Student: The target is an aminoglycoside phosphotransferase from Comamonadaceae, with this sequence: MTTPSAVPAQPDPVAARTYLSQIGTHLGMPPDLLTSLQSGEPFVGPSGLLCRIHVRRDEDRWAAYPEVLLPLAAAELGGMDVPRLLGVQEQLIGGEGWLLGLMEDGGLLGLRPLQARHDAARVAADMDRGHLLARAALDALVPPGDPGASGAGPAAAPAAGAAP

The starting design is an 87-residue minibinder: MRRREEEEDVELMIDILRIFFAIQDGDFERFDELFERIEERLERFAEREDLEEAYEAIEGIFERMDRYLRKIEPGARPLGPLFRRLR

Computed backbone of the complex, before any changes:
Amino acid sequence: MTTPSAVPAQPDPVAARTYLSQIGTHLGMPPDLLTSLQSGEPFVGPSGLLCRIHVRRDEDRWAAYPEVLLPLAAAELGGMDVPRLLGVQEQLIGGEGWLLGLMEDGGLLGLRPLQARHDAARVAADMDRGHLLARAALDALVPPGDPGASGAGPAAAPAAGAAP
Amino acid sequence: MRRREEEEDVELMIDILRIFFAIQDGDFERFDELFERIEERLERFAEREDLEEAYEAIEGIFERMDRYLRKIEPGARPLGPLFRRLR
Repeated sequence: MTTPSAVPAQPDPVAARTYLSQIGTHLGMPPDLLTSLQSGEPFVGPSGLLCRIHVRRDEDRWAAYPEVLLPLAAAELGGMDVPRLLGVQEQLIGGEGWLLGLMEDGGLLGLRPLQARHDAARVAADMDRGHLLARAALDALVPPGDPGASGAGPAAAPAAGAAP
Repeated sequence: MRRREEEEDVELMIDILRIFFAIQDGDFERFDELFERIEERLERFAEREDLEEAYEAIEGIFERMDRYLRKIEPGARPLGPLFRRLR
């Protein structure tokens, strides 16, 4: 009773592997990471953050978008300032064409471009952009000098956040 | 120091983050479930006088996502009605 569906990683075995290999080549991935990319498993990107590539079939062409995973789980959102989260999301969608989201099964907060691309080189360039945006988003969401709770201890140390 | 309102705010944010990926992933069964949960939570959020700016930000974000949704699934329920409030 297994049928193909729109749920993650439904590649045509031959064509999707070729398409993903092209993306991996543009990313400079060694063979071991290429295997992870082709399986849909997350891999560690150049910034040290987990990443993955989402593929989809767009008529008779492959399209994909990268996802950069922030080290923030859904459970950790409880200490987050709601207006701050909304401001970051607003800037990402409106200013950059990216968005923050969360998979249903929990896990880490993800950052994806709003639009997928067909060209493997453009997907790879989007991945590079995603690393920069993920760092900026993380700094804006959890500034080093503002841990959220005003308890004693390290929270008293002065620190400049990524933003003012 | 969690309060009931803070927990509901977090749950609303989680649902909003989830519905955006549901839209991108084309998971419209999940979208419908999240839509109903967001509608319920957003009513309570909208009652708080100090969150008008945040409410408007959420509305603006959903307007942008609705334009994307119209492109990929024109028959999906529109997101605008989430923001109808009795005044």

How does it sit on the target?

Tutor: Every structure and binding effect here is computed, not measured. The binder's first helix lays M13 against target V82, L85 and L86, and L17 and F21 across the strand around target G101. Further along, its Q24 and D25 meet target R112. The second helix reaches target V82 and E104, and the third runs past target L86, E90, I93 and L114.

Student: In the first helix, binder V10 touches target L77 and G78, while L17 rests on target L100, G101 and L109. Do V10N and L17Y compromise recognition of the target?

Tutor: Yes, predicted recognition is severely compromised. N10 and Y17 hydrogen-bond to the target backbone at G78 and L85 respectively, but binder Q24 loses its bond to target L114. Polar groups and extra bulk may fit these greasy sites poorly. The starting design remains the parent sequence, which changes only when a mutant beats it.

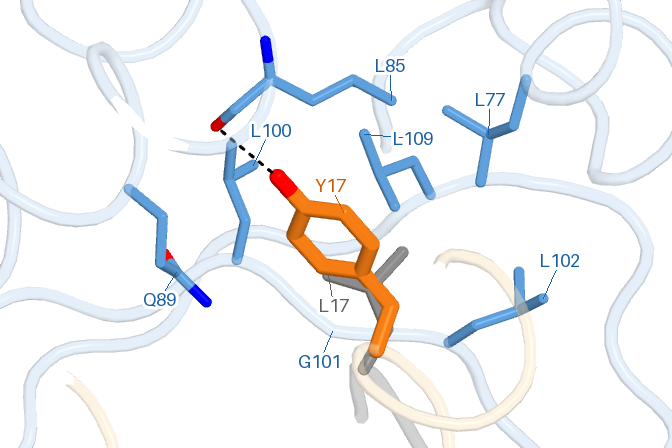
L17Y near target L85, L100, G101 and L109, with the old side chain gray, the new one orange and target residues blue. The close-ups each come from a single predicted structure, whose polar contacts are dashed; the text counts only contacts that most of the models share.

Student: V10A trims that same valine, and G60R replaces a third-helix glycine with no lasting target contact. Do they help or hurt?

Tutor: They help predicted binding, and both enter the parent sequence. A10 only grazes target L77 and G78, while R60 forms a salt bridge with target E90. That charge pair is a plausible reason, though neither mutation is tested alone.

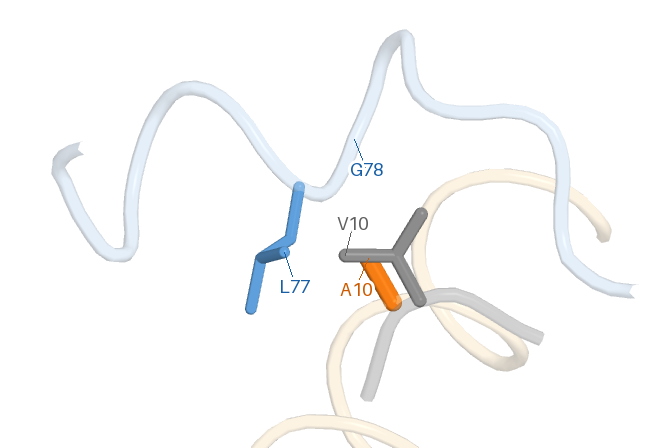
V10A beside target L77 and G78.

Student: Binder D25 pairs with target R112, as R60 does with target E90. Do D25Q and R60F disrupt association with the target?

Tutor: Yes, modelled association is badly disrupted. Q25 hardly reaches target M103 and R112, and F60 lies against target E90 and G94. Both salt bridges are gone, and neutral contact probably cannot replace them.

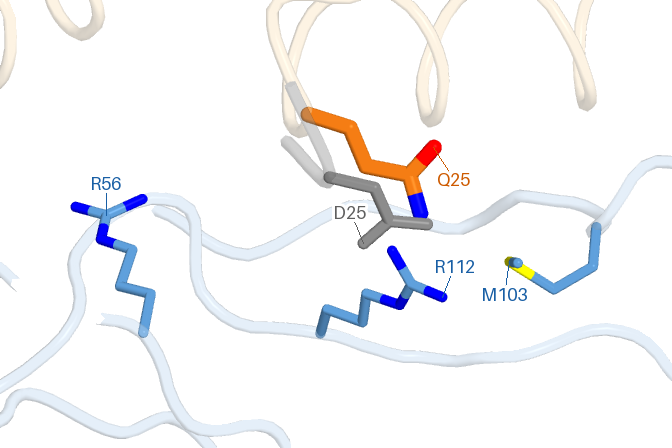
D25Q with target R56, M103 and R112.

Student: Binder M13 covers target V82, L85 and L86, and Q24 hydrogen-bonds to target R56, R112 and the backbone of P113 and L114. Do M13A and Q24D compromise recognition?

Tutor: Yes, it is predicted to suffer greatly. A13 only brushes the target helix. D24 gains a salt bridge to target R112 but loses the backbone bonds, as aspartate lacks glutamine's donor group. Either loss could be responsible.

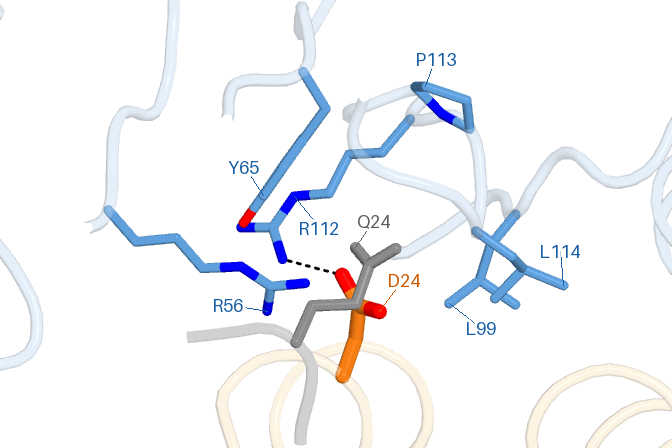
Q24D with target L99, R112, P113 and L114.

Student: In the third helix, binder M65 touches target I93, L99 and L114, and Y68 hydrogen-bonds to target Y65 and the L114 backbone. Do M65E and Y68V help or hurt?

Tutor: They hurt computed binding. E65 scarcely meets target L99 and L114, and V68 touches L114 without the hydrogen bonds. A charge among leucines and a missing hydroxyl are both likely costs.

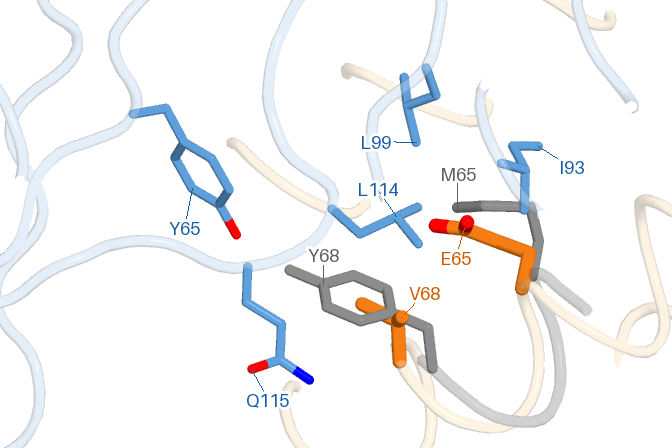
M65E and Y68V with target Y65, I93, L99 and L114.

Student: Binder R18 lies on target L102 and forms a salt bridge with E104. Does R18K disrupt association when Q24N also shortens the glutamine reaching target P113 and L114?

Tutor: Yes, predicted association falls sharply. K18 keeps both neighbours, with a hydrogen bond to the target E104 backbone replacing the salt bridge. N24 holds only target R112, suggesting that asparagine has suitable chemistry but too little reach.

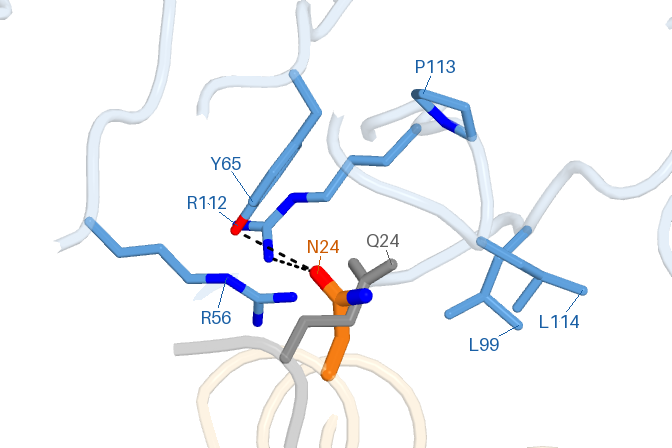
Q24N with target R56, R112, P113 and L114.

Student: In the first helix, binder I14 touches target L77, while I23 has no persistent target partner. Do I14F and I23V compromise recognition?

Tutor: Yes, modelled recognition is weaker. F14 spreads onto target G78 and L102, V23 stays out of contact, and binder Q24 slips off target L99. These contacts do not clearly explain the decline.

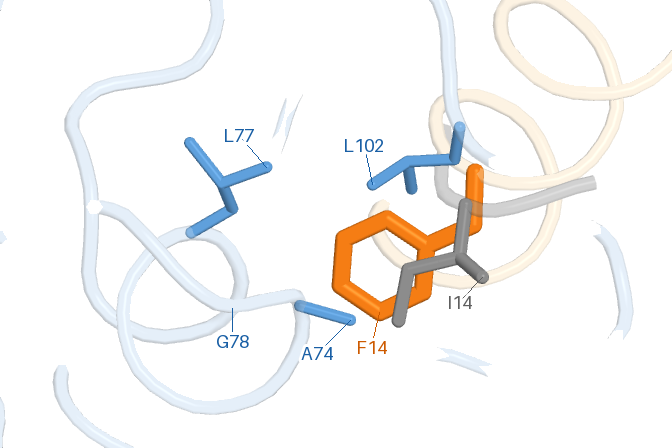
I14F with target A74, L77, G78 and L102.

Student: L17T changes the leucine on target L100, G101 and L109, and I23D puts a charge at that noncontacting position. Do they help or hurt?

Tutor: They hurt predicted binding badly, and the binder shifts. T17 keeps a backbone hydrogen bond with target L102 but trades target L100 for L85. Threonine may underfill the site, and aspartate may unsettle the binder's own fold.

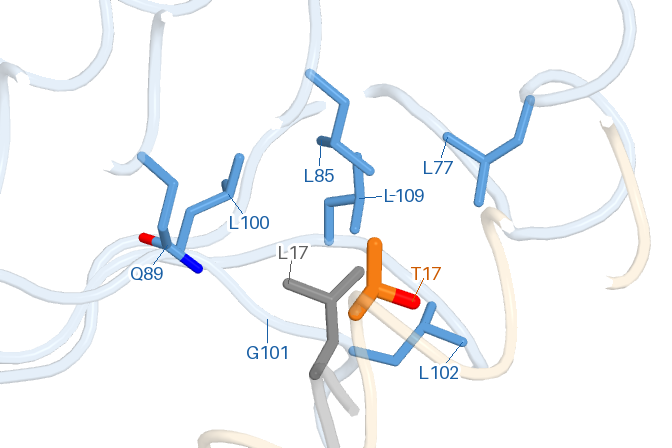
L17T with target L85, L100, G101, L102 and L109.

Student: Binder F20 leans on target L99, and R18 on target L102 and E104. Do R18V and F20V disrupt association?

Tutor: Yes, association is expected to weaken. V18 retains only target L102, and V20 merely skims the area around target L99. Losing the aromatic cover may matter, though the two effects cannot be separated.

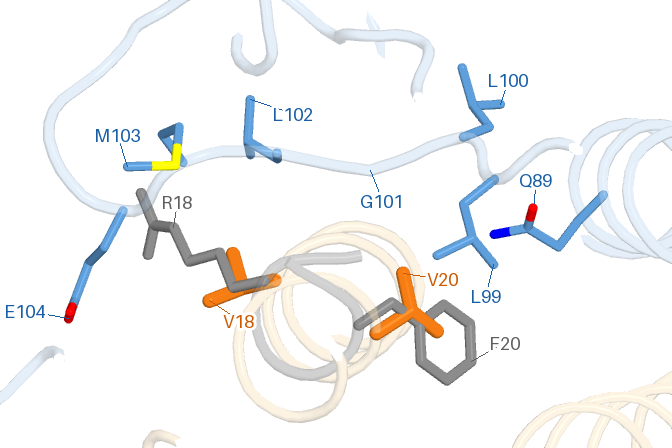
R18V and F20V with target L99, L102 and E104.

Student: Take L17Y again, at the site over target G101, with D25P replacing the partner of target R112. Is recognition compromised?

Tutor: Yes, heavily, in the prediction. Y17 adds target L77, L85 and Q89, while P25 touches target Q115 and makes no salt bridge. Tyrosine may crowd its site, and proline, lacking a backbone NH, may strain the helix.

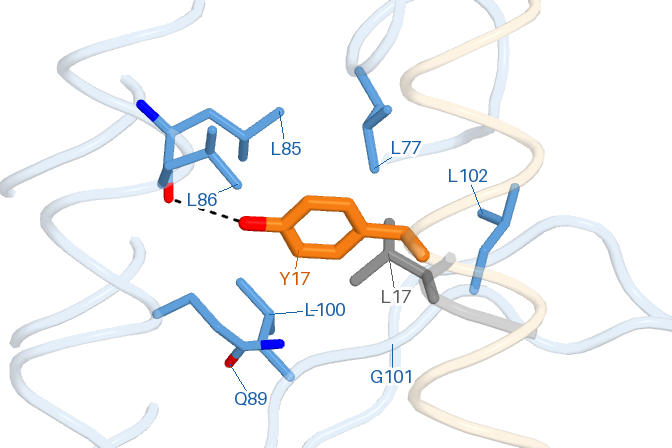
L17Y with target L77, L85, Q89 and G101.

Student: Binder F21 spans target L99 through M103, plus E67, G110 and R112, and binder R60 pairs with target E90. Do F21L and R60M help or hurt?

Tutor: They hurt computed binding greatly. L21 covers less of the strands, M60 hardly meets target E90, and the binder moves. The lost salt bridge or the shift could explain this, so it does not show that the ring is essential.

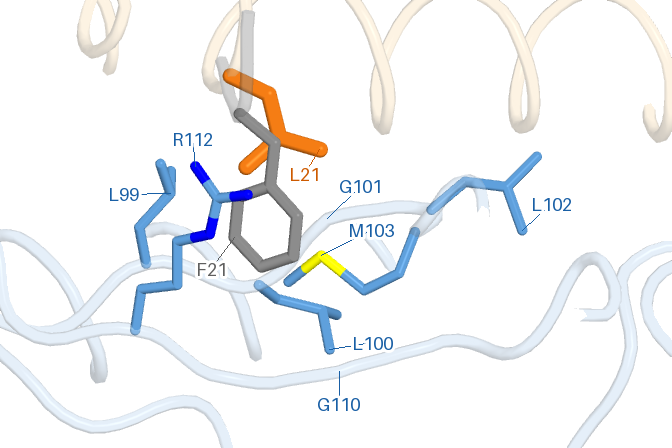
F21L with target L99, G101, M103, G110 and R112.

Student: Binder A10 just brushes target L77 and G78, and I23 sits off the interface. Do A10K and I23T disrupt association?

Tutor: Yes, predicted association declines. K10 reaches target A75 and G78, and T23 finds no partner. The contacts give no clear cause, though threonine may support the binder's helix less well.

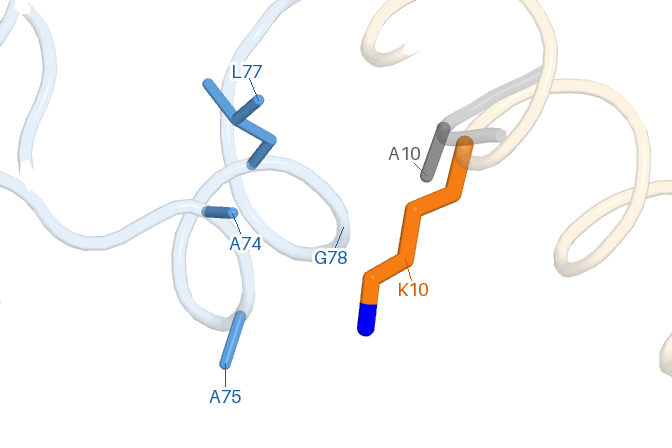
A10K with target A74, A75, L77 and G78.

Student: In the first helix, binder D9 grazes target V82, while Q24 bonds to target R56, R112, P113 and L114. Do D9I and Q24V compromise recognition?

Tutor: Yes, modelled recognition is far poorer. I9 remains marginal, and V24 touches target L99 and R112 without hydrogen bonds. Losing the glutamine's network is the likelier cause, consistent with the aspartate and asparagine mutants.

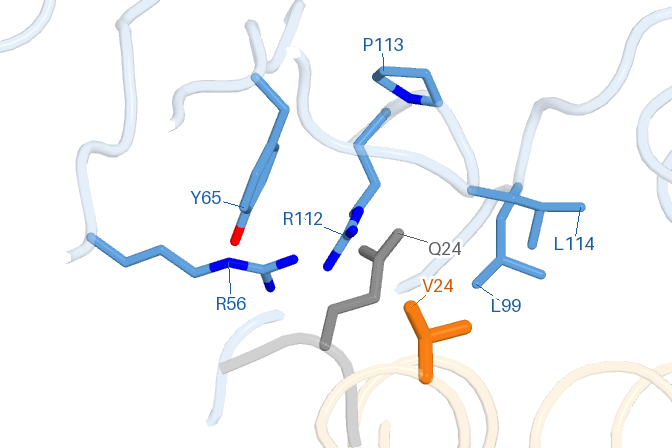
Q24V with target L99, R112, P113 and L114.

Student: Binder L17 sits on target L100, G101 and L109, and R30, in the second helix, forms a salt bridge with target E104. Do L17V and R30N help or hurt?

Tutor: They hurt, with a large predicted loss. The binder shifts, V17 loses target L100 and the backbone bond to L102, and N30 has no stable contact. Valine may be too short to seat the helix, and the missing charge may contribute.

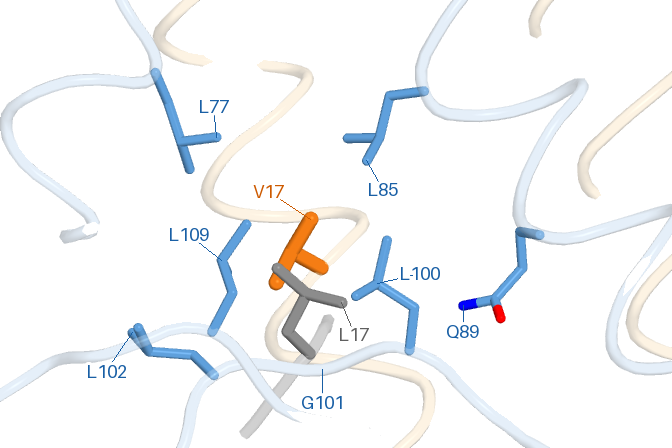
L17V with target L85, L100, G101, L102 and L109.

Student: R18L replaces another partner of target E104, and Y68F removes the hydroxyl from the tyrosine bonded to target Y65 and L114. Is association disrupted?

Tutor: Yes, computed association drops steeply. L18 keeps only target L102. F68 touches target L114 without hydrogen bonds, and binder M65 loses target I93 and L114. The hydroxyl may hold this end of the third helix in place, though R18L could share the blame.

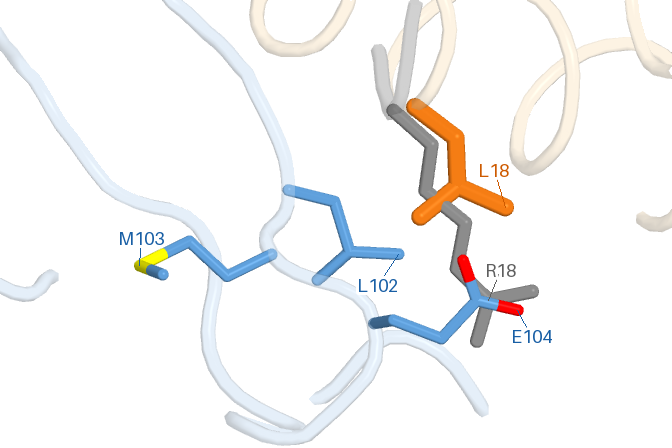
R18L with target L102, M103 and E104.

Student: Binder A57 and I58, in the third helix, both touch target L86. Do A57T and I58L compromise recognition?

Tutor: No, predicted recognition improves, and both join the parent sequence. Each still meets target L86, T57 adds target E90, and binder F45 and A54 gain target V82 and P83 respectively. Together the mutations seem to settle the binder more snugly against this target helix.

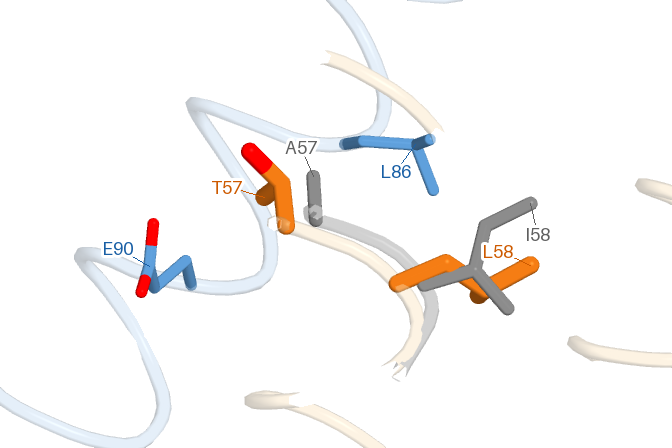
A57T and I58L with target L86 and E90.

Student: In this parent sequence, R18 touches target L102 and bonds to the E104 backbone, while F21 covers the strands around target G101 and R112. Do R18I and F21T help or hurt?

Tutor: Neither. Predicted binding is about the same, so the parent sequence stays. I18 touches target L102, E104 and D105, while T21 covers less surface but hydrogen-bonds to the target L102 backbone. The new contacts may offset those lost.

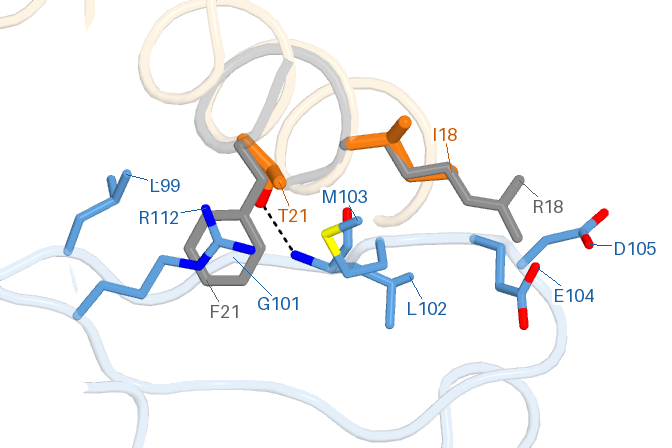
F21T and R18I with target L102, M103, E104, D105 and R112.

Student: Which design is best overall?

Tutor: The one carrying V10A, A57T, I58L and G60R. It is predicted to bind far better than the start, with a confidently modelled interface. Its sequence is: MRRREEEEDAELMIDILRIFFAIQDGDFERFDELFERIEERLERFAEREDLEEAYETLERIFERMDRYLRKIEPGARPLGPLFRRLR

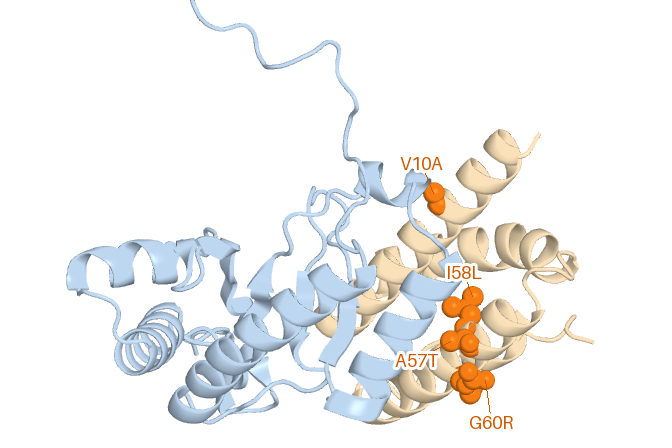
The final complex, with the target pale blue, the binder pale orange and side chains that differ from the start as orange spheres.

Student: So what does this target want from a binder?

Tutor: Because the mutations come in pairs, lessons about single positions are inferences. On the binder's first helix, the predictions favor leucine at 17 over target G101, and glutamine at 24, long enough to hydrogen-bond to both target R112 and the neighbouring backbone. They also favor hydrophobic cover from binder M13 and F20, and complementary charges: binder D25 for target R112, and R30 for target E104.

On the third helix, they favor R60 opposite target E90, T57 and L58 against target L86, and nonpolar M65 with hydrogen-bonding Y68 around target L114. Binder position 10 can be small, and 18 and 21 accept isoleucine and threonine together, although the other mutants there fare worse.

The predictions argue against resizing binder L17, shortening Q24, neutralizing D25 or R60, or assuming that I23 is free to change because it misses the target. Bulk added just to touch more surface is also best avoided, since fit appears to matter more.